The target was the thiamine-binding protein domain-containing protein from Bacillaceae.

Target sequence: MSTVLAGIQLLPNLKEDHTGGMIDHSLQLVEKSGLRYEVGPLETVVEGDLDSVMSLIQSIQEDAIQTGADELLSHVKIHYRKDGVSFEDKK

Starting antibody Fv, numbered sequentially along each chain: VH: EVQLVQSGAEVKKPGESLKISCKGSGYKFTTYIIGWVRQMPGKGLEWMGMIMVNSGLIRYSPSFQGQVTISADKSITTAYLQWSSLKASDTAMYYCARIGYGYDDEYFSPWGQGTLVTVSS VL: DIVMTQTPLSSPVTLGQPASISCRSSQSVLGVVGIDYLSWLQQRPGQPPRLLIYKASNRASGVPDRFSGSGAGTDFTLKISRVEAEDVGVYYCMQDYKATVTFGGGTKVEIK

Computed backbone of the complex, before any changes:
């Protein structure tokens, strides 16, 4: 299976003062996944095989709800090629 | 109280299969990672791999990739480590540990009591 | 992999005296949110490991205040201000930055 890039943006419905803590919690989860990633101003981009990337997206969403969000809008873009795509292809 | 309770000691022969368990209680099982650590007799600690319980995302140490299978069953709050064909060199103590990933979470706490696996002819 | 180097390998200490254990990582374990992913474990003889310190300096629940952790980036220290008999065992530093967890080789603390 080919490597994909996924841009992930979470839009939680949170109490005003806790959004920063939720984002940091999600970033720790991304770090512990071991997938390569870059944090951008609008989204976090993750590189990995499709199954691992989709599993991480699921983990992030479930974690956000479990840690306090009443609802979550997730904006996810996936660049998928038969031969794979990596951060090196974008630089 | 937060606990990880592992299955009992095992005595096996080379080539046999084995599945050991790590049951979590006293916390929300799906909001944590479960990691597995090997300690060979008289030796230090070796990382084997982990599972993010909420999604089933698994990451193996390169040394153990293809050698073991990590899994979990959310419905009974249990993580597993299994071998399809044991070797004598698999003789060791095996620990599970809970790994937090929140800003205020403890990392690697608690540990299970360990499962001694003995593989001999 | 990130190599964790502990010194000393053995630390014989007189009861009531301090002990200090050093841990050096081959690369930084500082995460994107400003956390050093560095923990200290204690393993008493015949027992599983026990968390002492996480995030380099945070004492785990139930750990006496004679244990303290310090350092950042690549250089970390565990201190025991006054060694007690129950402190005998092997101490490990470990990092969990990204996917691959690695442990130091261990430091045996014993009473002389």
């Amino acid at each position: 299976m080919s490597t994909v890039l996924a841009g992930i943006q979470l839009l939680p419905n949170l109490k005003e003062d806790h959004t920063g803590g939720m984002i940091d919690h999600s970033l720790q989860l991304v770090e512990k996944s071991g997938l390569r990633y870059e944090v951008g101003p609008l989204e976090t981009v993750v590189e990995g095989d499709l199954d691992s990337v989709m599993s991480l997206i699921q983990s992030i969403q479930e974690d956000a709800i479990q840690t306090g969000a009443d609802e979550l809008l997730s904006h996810v873009k996936i660049h998928y090629r038969k031969d794979g795509v990596s951060f090196e292809d974008k630089k | 109280e937060v606990q990880l309770v592992q299955s009992g000691a095992e005595v096996k022969k080379p080539g046999e299969s084995l599945k050991i368990s790590c049951k979590g209680s006293g916390y929300k099982f799906t909001t944590y990672i479960i990691g597995w650590v090997r300690q060979m007799p008289g030796k230090g600690l070796e990382w084997m791999g982990m599972i993010m319980v909420n999604s089933g995302l698994i990451r193996y140490s390169p040394s153990f990739q293809g050698q073991v299978t990590i899994s979990a069953d959310k419905s009974i709050t249990t993580a597993y480590l299994q071998w399809s064909s044991l070797k004598a060199s698999d003789t060791a103590m095996y620990y599970c540990a809970r790994i937090g990933y929140g800003y205020d979470d403890e990392y690697f706490s608690p540990w299970g009591q360990g499962t001694l696996v003995t593989v001999s002819s | 992999d990130i190599v964790m180097t502990q010194t000393p390998l053995s630390s014989p200490v007189t009861l009531g005296q301090p002990a200090s254990i050093s841990c050096r990582s081959s690369q930084s374990v500082l995460g994107v949110v400003g956390i050093d992913y560095l923990s200290w474990l204690q393993q008493r003889p015949g027992q599983p490991p026990r968390l002492l310190i996480y995030k380099a300096s945070n004492r785990a629940s139930g750990v006496p205040d004679r244990f303290s952790g310090s350092g950042a980036g690549t250089d970390f220290t565990l201190k025991i201000s006054r060694v007690e008999a129950e402190d005998v065992g092997v101490y490990y530093c470990m990092q969990d930055y990204k996917a691959t967890v690695t442990f130091g080789g261990g430091t045996k603390v014993e009473i002389k």

All structures and binding effects were predicted by computer modelling, not measured.

The first round changed VH Tyr101 to Leu, and the variant ranked far lower than its parent, the starting design. In CDR-H3, the tyrosine had rested against target His25, Leu29, Lys32 and Asp63 and hydrogen-bonded to Asp63. The variant could not be placed reliably, perhaps because leucine lacks both the broad ring and the hydroxyl.

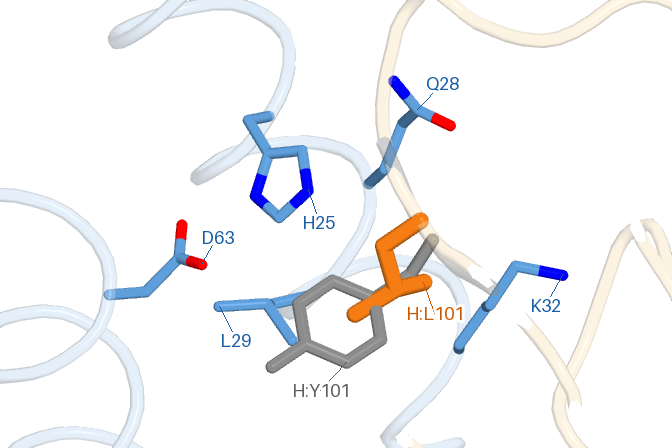
VH Tyr101 to Leu, with the old side chain gray, the new one orange, and target His25, Gln28, Leu29, Lys32 and Asp63 blue. In every panel, a dashed line is a polar contact in that particular model; some don't hold up in repeat predictions, and the text doesn't count them.

Changing VH Ile33 to His and VL Ile35 to Val was expected to hurt. These CDR1 isoleucines had touched target Lys32 and Gln28, respectively. A more polar group and a shorter one may have loosened that fit, but the new arrangement was uncertain.

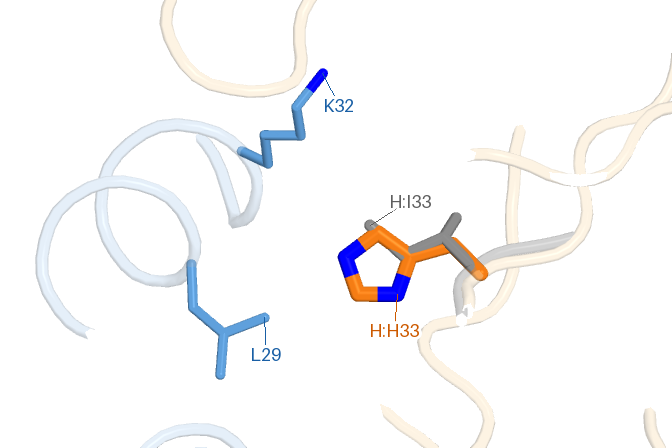
VH Ile33 to His, overlaid on the parent's pose near target Leu29 and Lys32.

With VH Leu57 to Asn and VL Val33 to Thr, the design ranked far lower. The CDR-H2 leucine had covered target Ser33, Ser52, Ser55 and Leu56, while the CDR-L1 valine met target Asp24, Leu27 and Gln28. Both changes made nonpolar contact residues polar, and no dependable model emerged.

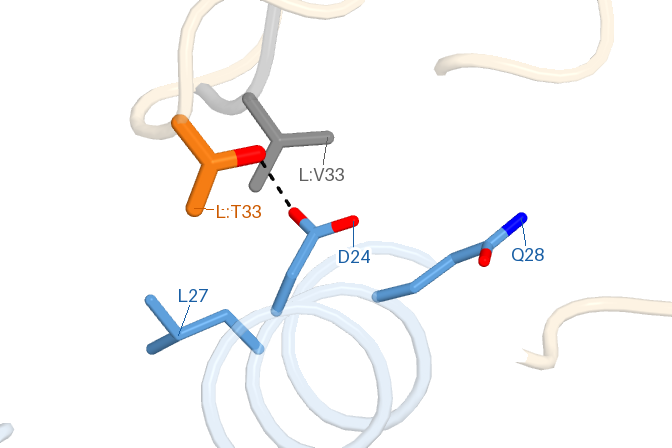
VL Val33 to Thr beside target Asp24, Leu27 and Gln28.

VH Ile99 to Leu and VH Tyr103 to Phe, both in CDR-H3, together ranked far lower. The original residues had only grazed the target, the first at Lys32 and the second at His25 and Gln28. Such faint contacts did not explain the drop, and the variant's position was unresolved.

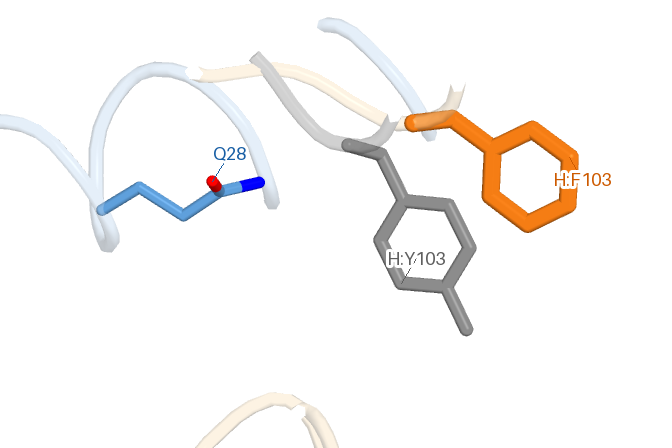
VH Tyr103 to Phe near target Gln28.

VH Met52 to Arg was expected to hurt badly. The CDR-H2 methionine had lain against target Leu29 and Ser33. No trustworthy placement was found for the variant, but a bulky charged group probably suited this partly nonpolar patch poorly.

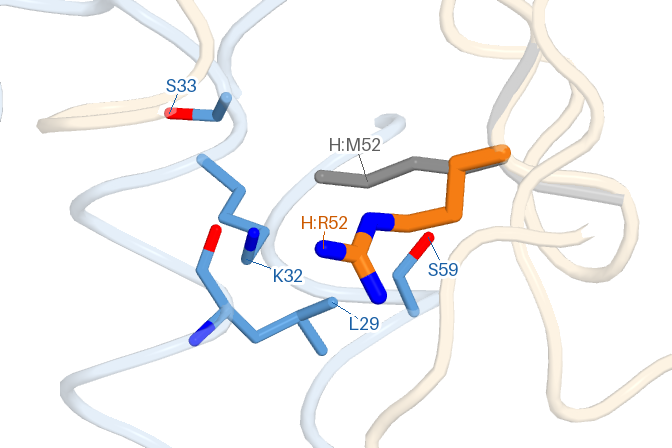
VH Met52 to Arg, overlaid on the parent's pose with target Leu29, Lys32, Ser33 and Ser59.

The next round combined VH Leu57 to Phe with VH Ile99 to Asp, ranked higher, and supplied the new parent. Phenylalanine kept the leucine's contacts and also reached target Leu35. Aspartate formed a salt bridge with target Lys32, which isoleucine had hardly reached. Nearby, VH Met52 gained target Leu56 and the VH Gly100 backbone hydrogen-bonded to target Lys32, although VH Asn54 lost target Glu62. Broader packing and charge pairing could both have contributed.

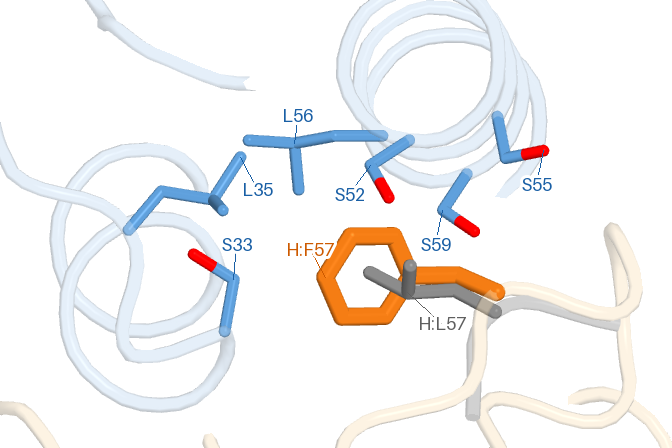
VH Leu57 to Phe among target Ser33, Leu35, Ser52, Ser55, Leu56 and Ser59.

VH Arg59 to Lys with VL Tyr37 to Phe ranked far lower than this parent. Arginine had leaned on target Gly34, which lysine only brushed. Phenylalanine still lay against target Glu31 and Lys32 and added Gln28, but it could not make tyrosine's hydrogen bond to Glu31. Either loss may have mattered, conservative though the changes looked.

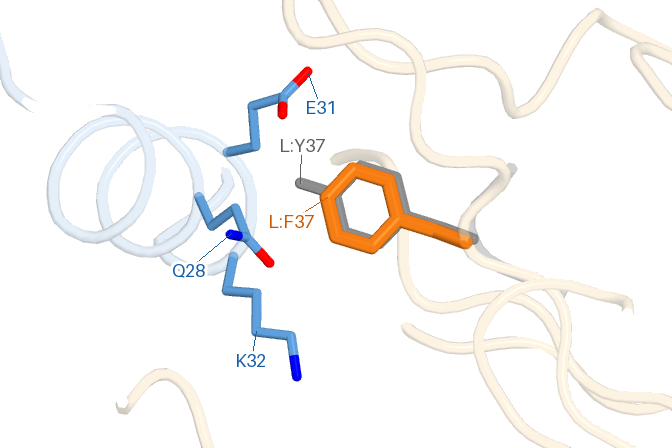
VL Tyr37 to Phe beside target Gln28, Glu31 and Lys32.

Changing VH Tyr101 to Trp, VL Val32 to Ile and VL Asp96 to Leu was expected to hurt greatly. The tyrosine and valine had both contacted a target helix, and the CDR-L3 aspartate had formed a salt bridge with target Lys32. Losing that charge was one plausible cause, though there was no reliable structure to check.

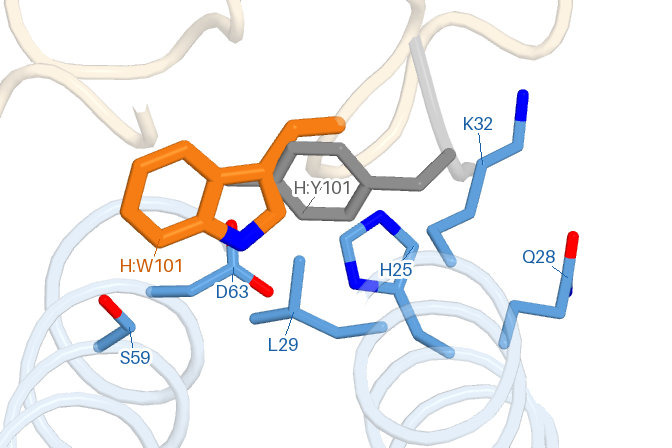
VH Tyr101 to Trp, overlaid on the parent's pose near target His25, Leu29, Lys32 and Asp63.

The pairing of VH Phe57 to Trp and VL Tyr37 to His ranked far lower. Tryptophan met target Ser33 and Gly34 but gave up Leu35, Ser52, Ser55 and Leu56, suggesting that it was too large for the site. Histidine kept the hydrogen bond to target Glu31 without tyrosine's packing. VH Met52 and VH Asn54 also lost contacts.

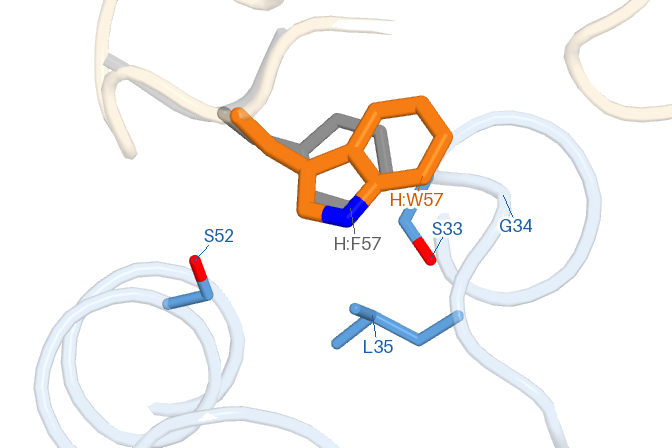
VH Phe57 to Trp near target Ser33, Gly34, Leu35 and Ser52, with the parent overlaid on the new pose.

A round of VH Arg59 to His, VH Tyr101 to His and VL Asp96 to Tyr ranked far lower and gave no convincing complex. It replaced the arginine beside target Gly34, shrank the ring over target Leu29, and again removed an acidic partner of target Lys32. These effects could not be separated.

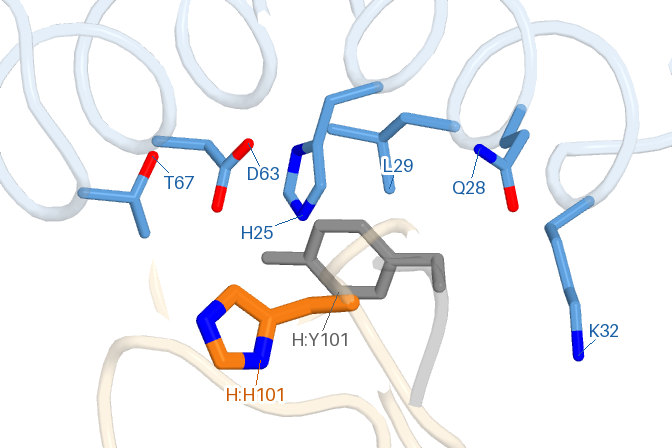
VH Tyr101 to His, overlaid on the parent's pose near target His25, Leu29, Lys32 and Asp63.

Together, VH Tyr107 to Asp, VL Gly31 to Leu and VL Tyr37 to Asp were expected to hurt. VH Asp107 traded a hydrogen bond with target Gln28 for a salt bridge with target Lys32. VL Leu31 stayed peripheral, while VL Asp37 lost the tyrosine's hold on target Glu31 and Lys32. An extra charge pair apparently could not repay the lost packing and hydrogen bonds.

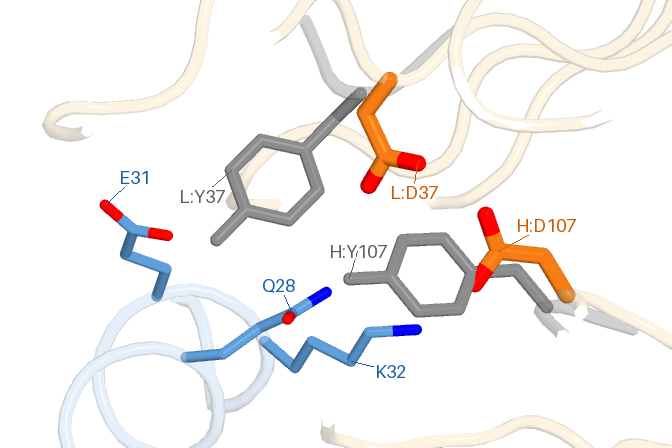
VL Tyr37 to Asp and VH Tyr107 to Asp around target Gln28, Glu31 and Lys32.

VH Phe29 to Tyr ranked higher and was carried forward. This CDR-H1 phenylalanine had made no stable target contact, whereas tyrosine settled against target Gln66. VH Thr30 and VH Thr31 gained hydrogen bonds to the same glutamine, though bonds to target Ser59 and His25 were lost elsewhere. The added hydroxyl may have favored a loop position that engaged the glutamine better.

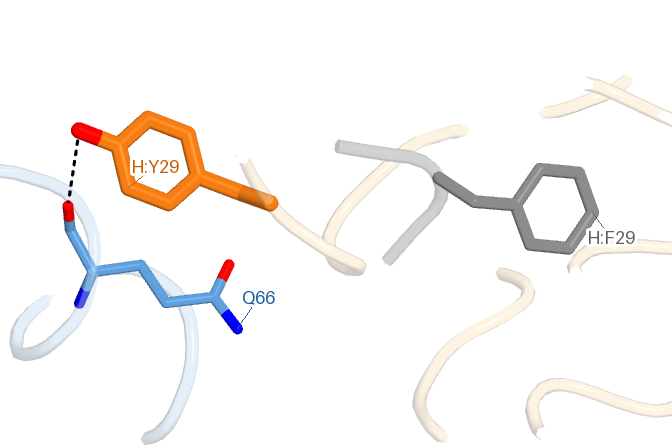
VH Phe29 to Tyr beside target Gln66, with the parent overlaid on the new pose.

Tried alone, VL Val33 to Thr ranked about level with the parent and was not kept. Similar in shape to valine, threonine retained target Asp24 and exchanged target Gln28 for Leu27. This tolerance pointed to VH Leu57 to Asn as the likelier problem in their earlier pairing, although the parent had since changed.

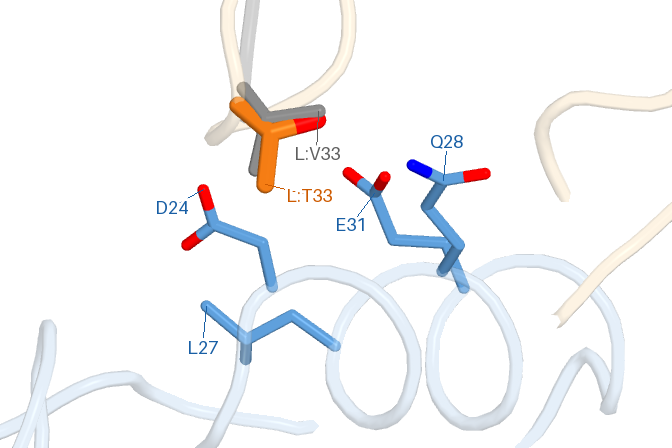
VL Val33 to Thr near target Asp24, Leu27, Gln28 and Glu31.

VH Tyr101 to Trp plus VL Lys98 to Phe was expected to hurt severely. The tyrosine had spanned target His25, Leu29, Lys32 and Asp63, while the CDR-L3 lysine only skimmed target Glu31. With the new complex poorly defined, this round could not show which change was responsible.

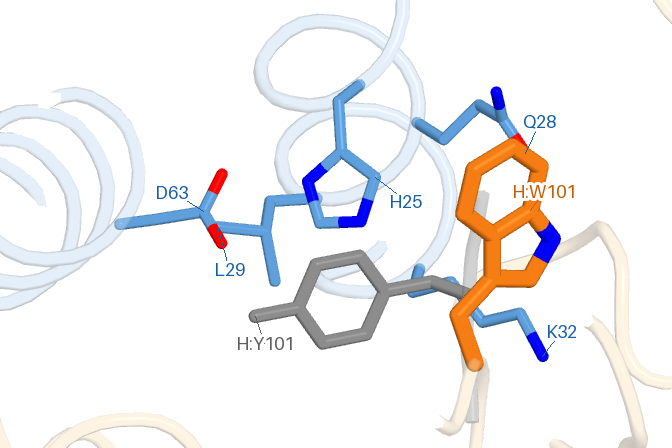
VH Tyr101 to Trp, overlaid on the parent's pose with target His25, Gln28, Leu29, Lys32 and Asp63.

With VH Tyr29 to Phe, VH Thr31 to Val and VH Asp99 to Ile, the design ranked far lower. Phenylalanine lost contact with target Gln66, and valine touched that glutamine without threonine's hydrogen bonds. Isoleucine gave up the salt bridge to target Lys32. Weakening two polar anchors at once probably accounted for the large fall.

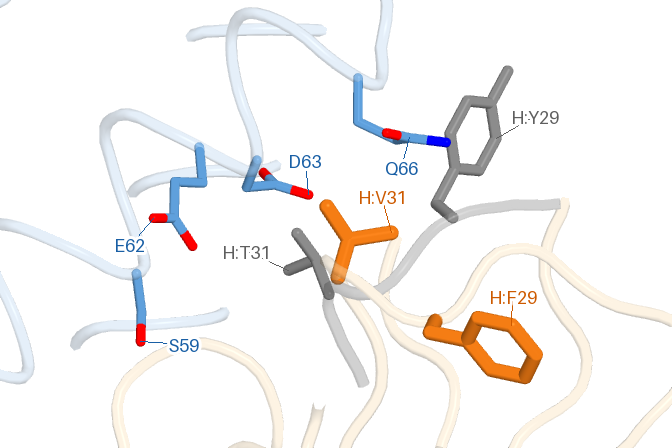
VH Thr31 to Val and VH Tyr29 to Phe near target Ser59, Glu62, Asp63 and Gln66.

On its own, VL Lys98 to Phe ranked far lower and left the binding geometry uncertain. The lysine's slight contact with target Glu31 did not explain this, though charge attraction or loop shape might have mattered. The change was thus enough to account for its earlier result with VH Trp101.

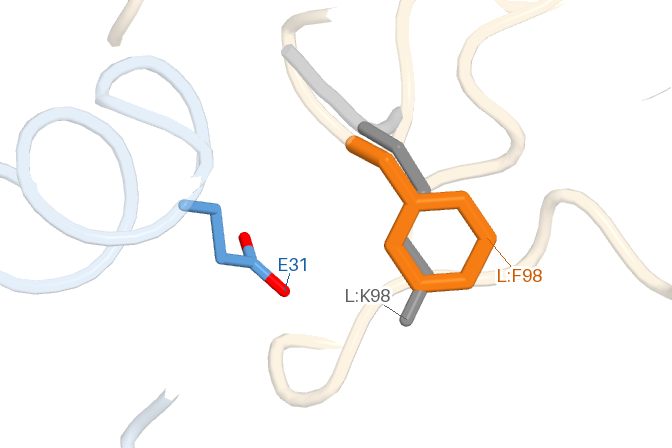
VL Lys98 to Phe near target Glu31.

Changing VH Asp99 to Ile and VL Ile35 to Ser was expected to hurt. Neither new residue held a stable target contact. Target Lys32 lost both the aspartate's salt bridge and its hydrogen bond to the VH Gly100 backbone, probably a greater cost than losing the light touch of VL Ile35 on target Gln28.

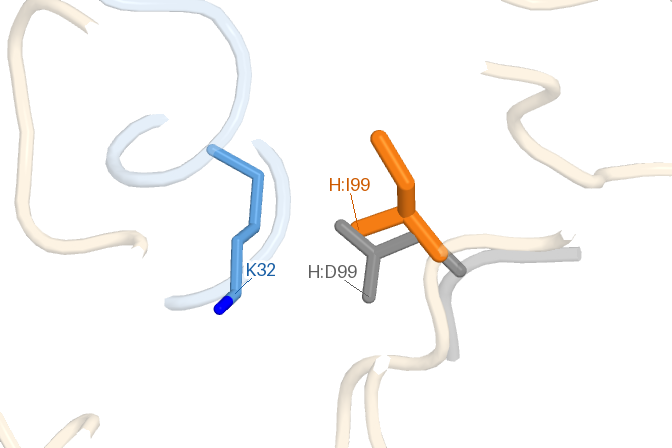
VH Asp99 to Ile beside target Lys32.

The combination of VH Tyr101 to Trp, VH Tyr103 to Arg and VL Val32 to Tyr ranked higher and became the parent. Tryptophan lay across target Gln28, Leu29 and Lys32, giving up His25 and Asp63. Arginine, replacing a tyrosine that had scarcely met the target, formed a salt bridge with target Asp63 and touched Thr67. VL Tyr32 kept target Leu27 and the backbone hydrogen bond to Glu31 while reaching Val39 on a target strand. Arginine may have compensated for the bond that tryptophan could not make, but no change was isolated. Tryptophan's earlier poor showings may have reflected its companion changes.

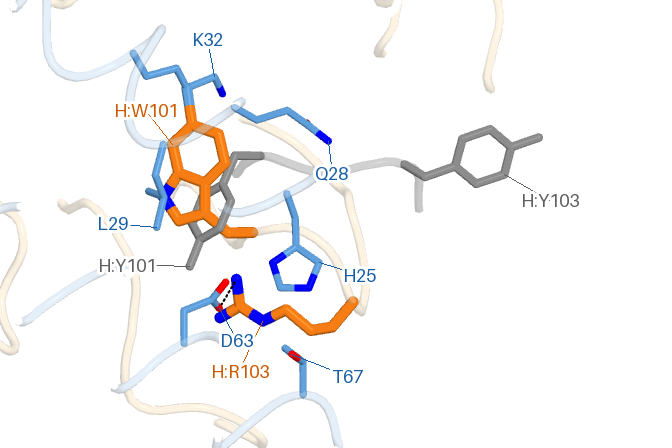
VH Tyr101 to Trp and VH Tyr103 to Arg with target His25, Gln28, Leu29, Lys32, Asp63 and Thr67.

This design was the best overall and ranked far higher than the start, with a confidently predicted interface. It carried Tyr29, Phe57, Asp99, Trp101 and Arg103 in VH, and Tyr32 in VL.

Final sequence: VH: EVQLVQSGAEVKKPGESLKISCKGSGYKYTTYIIGWVRQMPGKGLEWMGMIMVNSGFIRYSPSFQGQVTISADKSITTAYLQWSSLKASDTAMYYCARDGWGRDDEYFSPWGQGTLVTVSS VL: DIVMTQTPLSSPVTLGQPASISCRSSQSVLGYVGIDYLSWLQQRPGQPPRLLIYKASNRASGVPDRFSGSGAGTDFTLKISRVEAEDVGVYYCMQDYKATVTFGGGTKVEIK

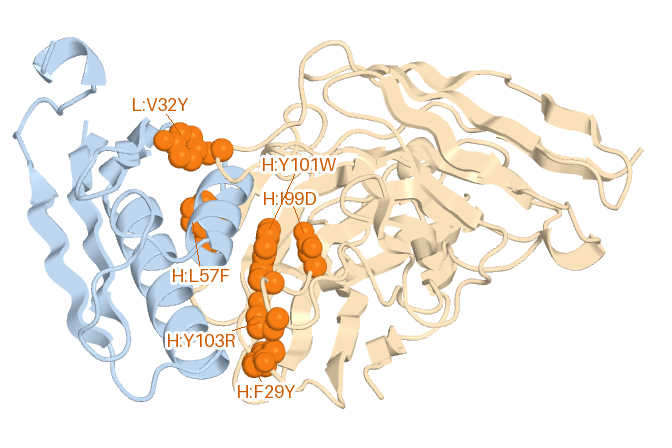
The whole final complex, with the target pale blue, the binder pale orange and side chains that differ from the start as orange spheres.

The predictions favored a binder that surrounded target Lys32 with acids at VH 99 and VL 96 and aromatic rings at VH 101, VH 107 and VL 37. Tyrosine at the latter two positions also supplied hydrogen bonds to target Gln28 and Glu31. Methionine at VH 52 and phenylalanine at VH 57 suited the patch around target Leu29, Leu35 and Leu56, while VH Tyr29 and the neighboring threonines held target Gln66. VH Trp101, VH Arg103 opposite target Asp63, and VL Tyr32 were favored as a set.

The clearest changes to avoid, each predicted to hurt alone, were leucine at VH 101, arginine at VH 52 and phenylalanine at VL 98. Combined changes also argued, less directly, against removing either acid beside target Lys32, replacing VL Tyr37, or putting asparagine or tryptophan at VH 57.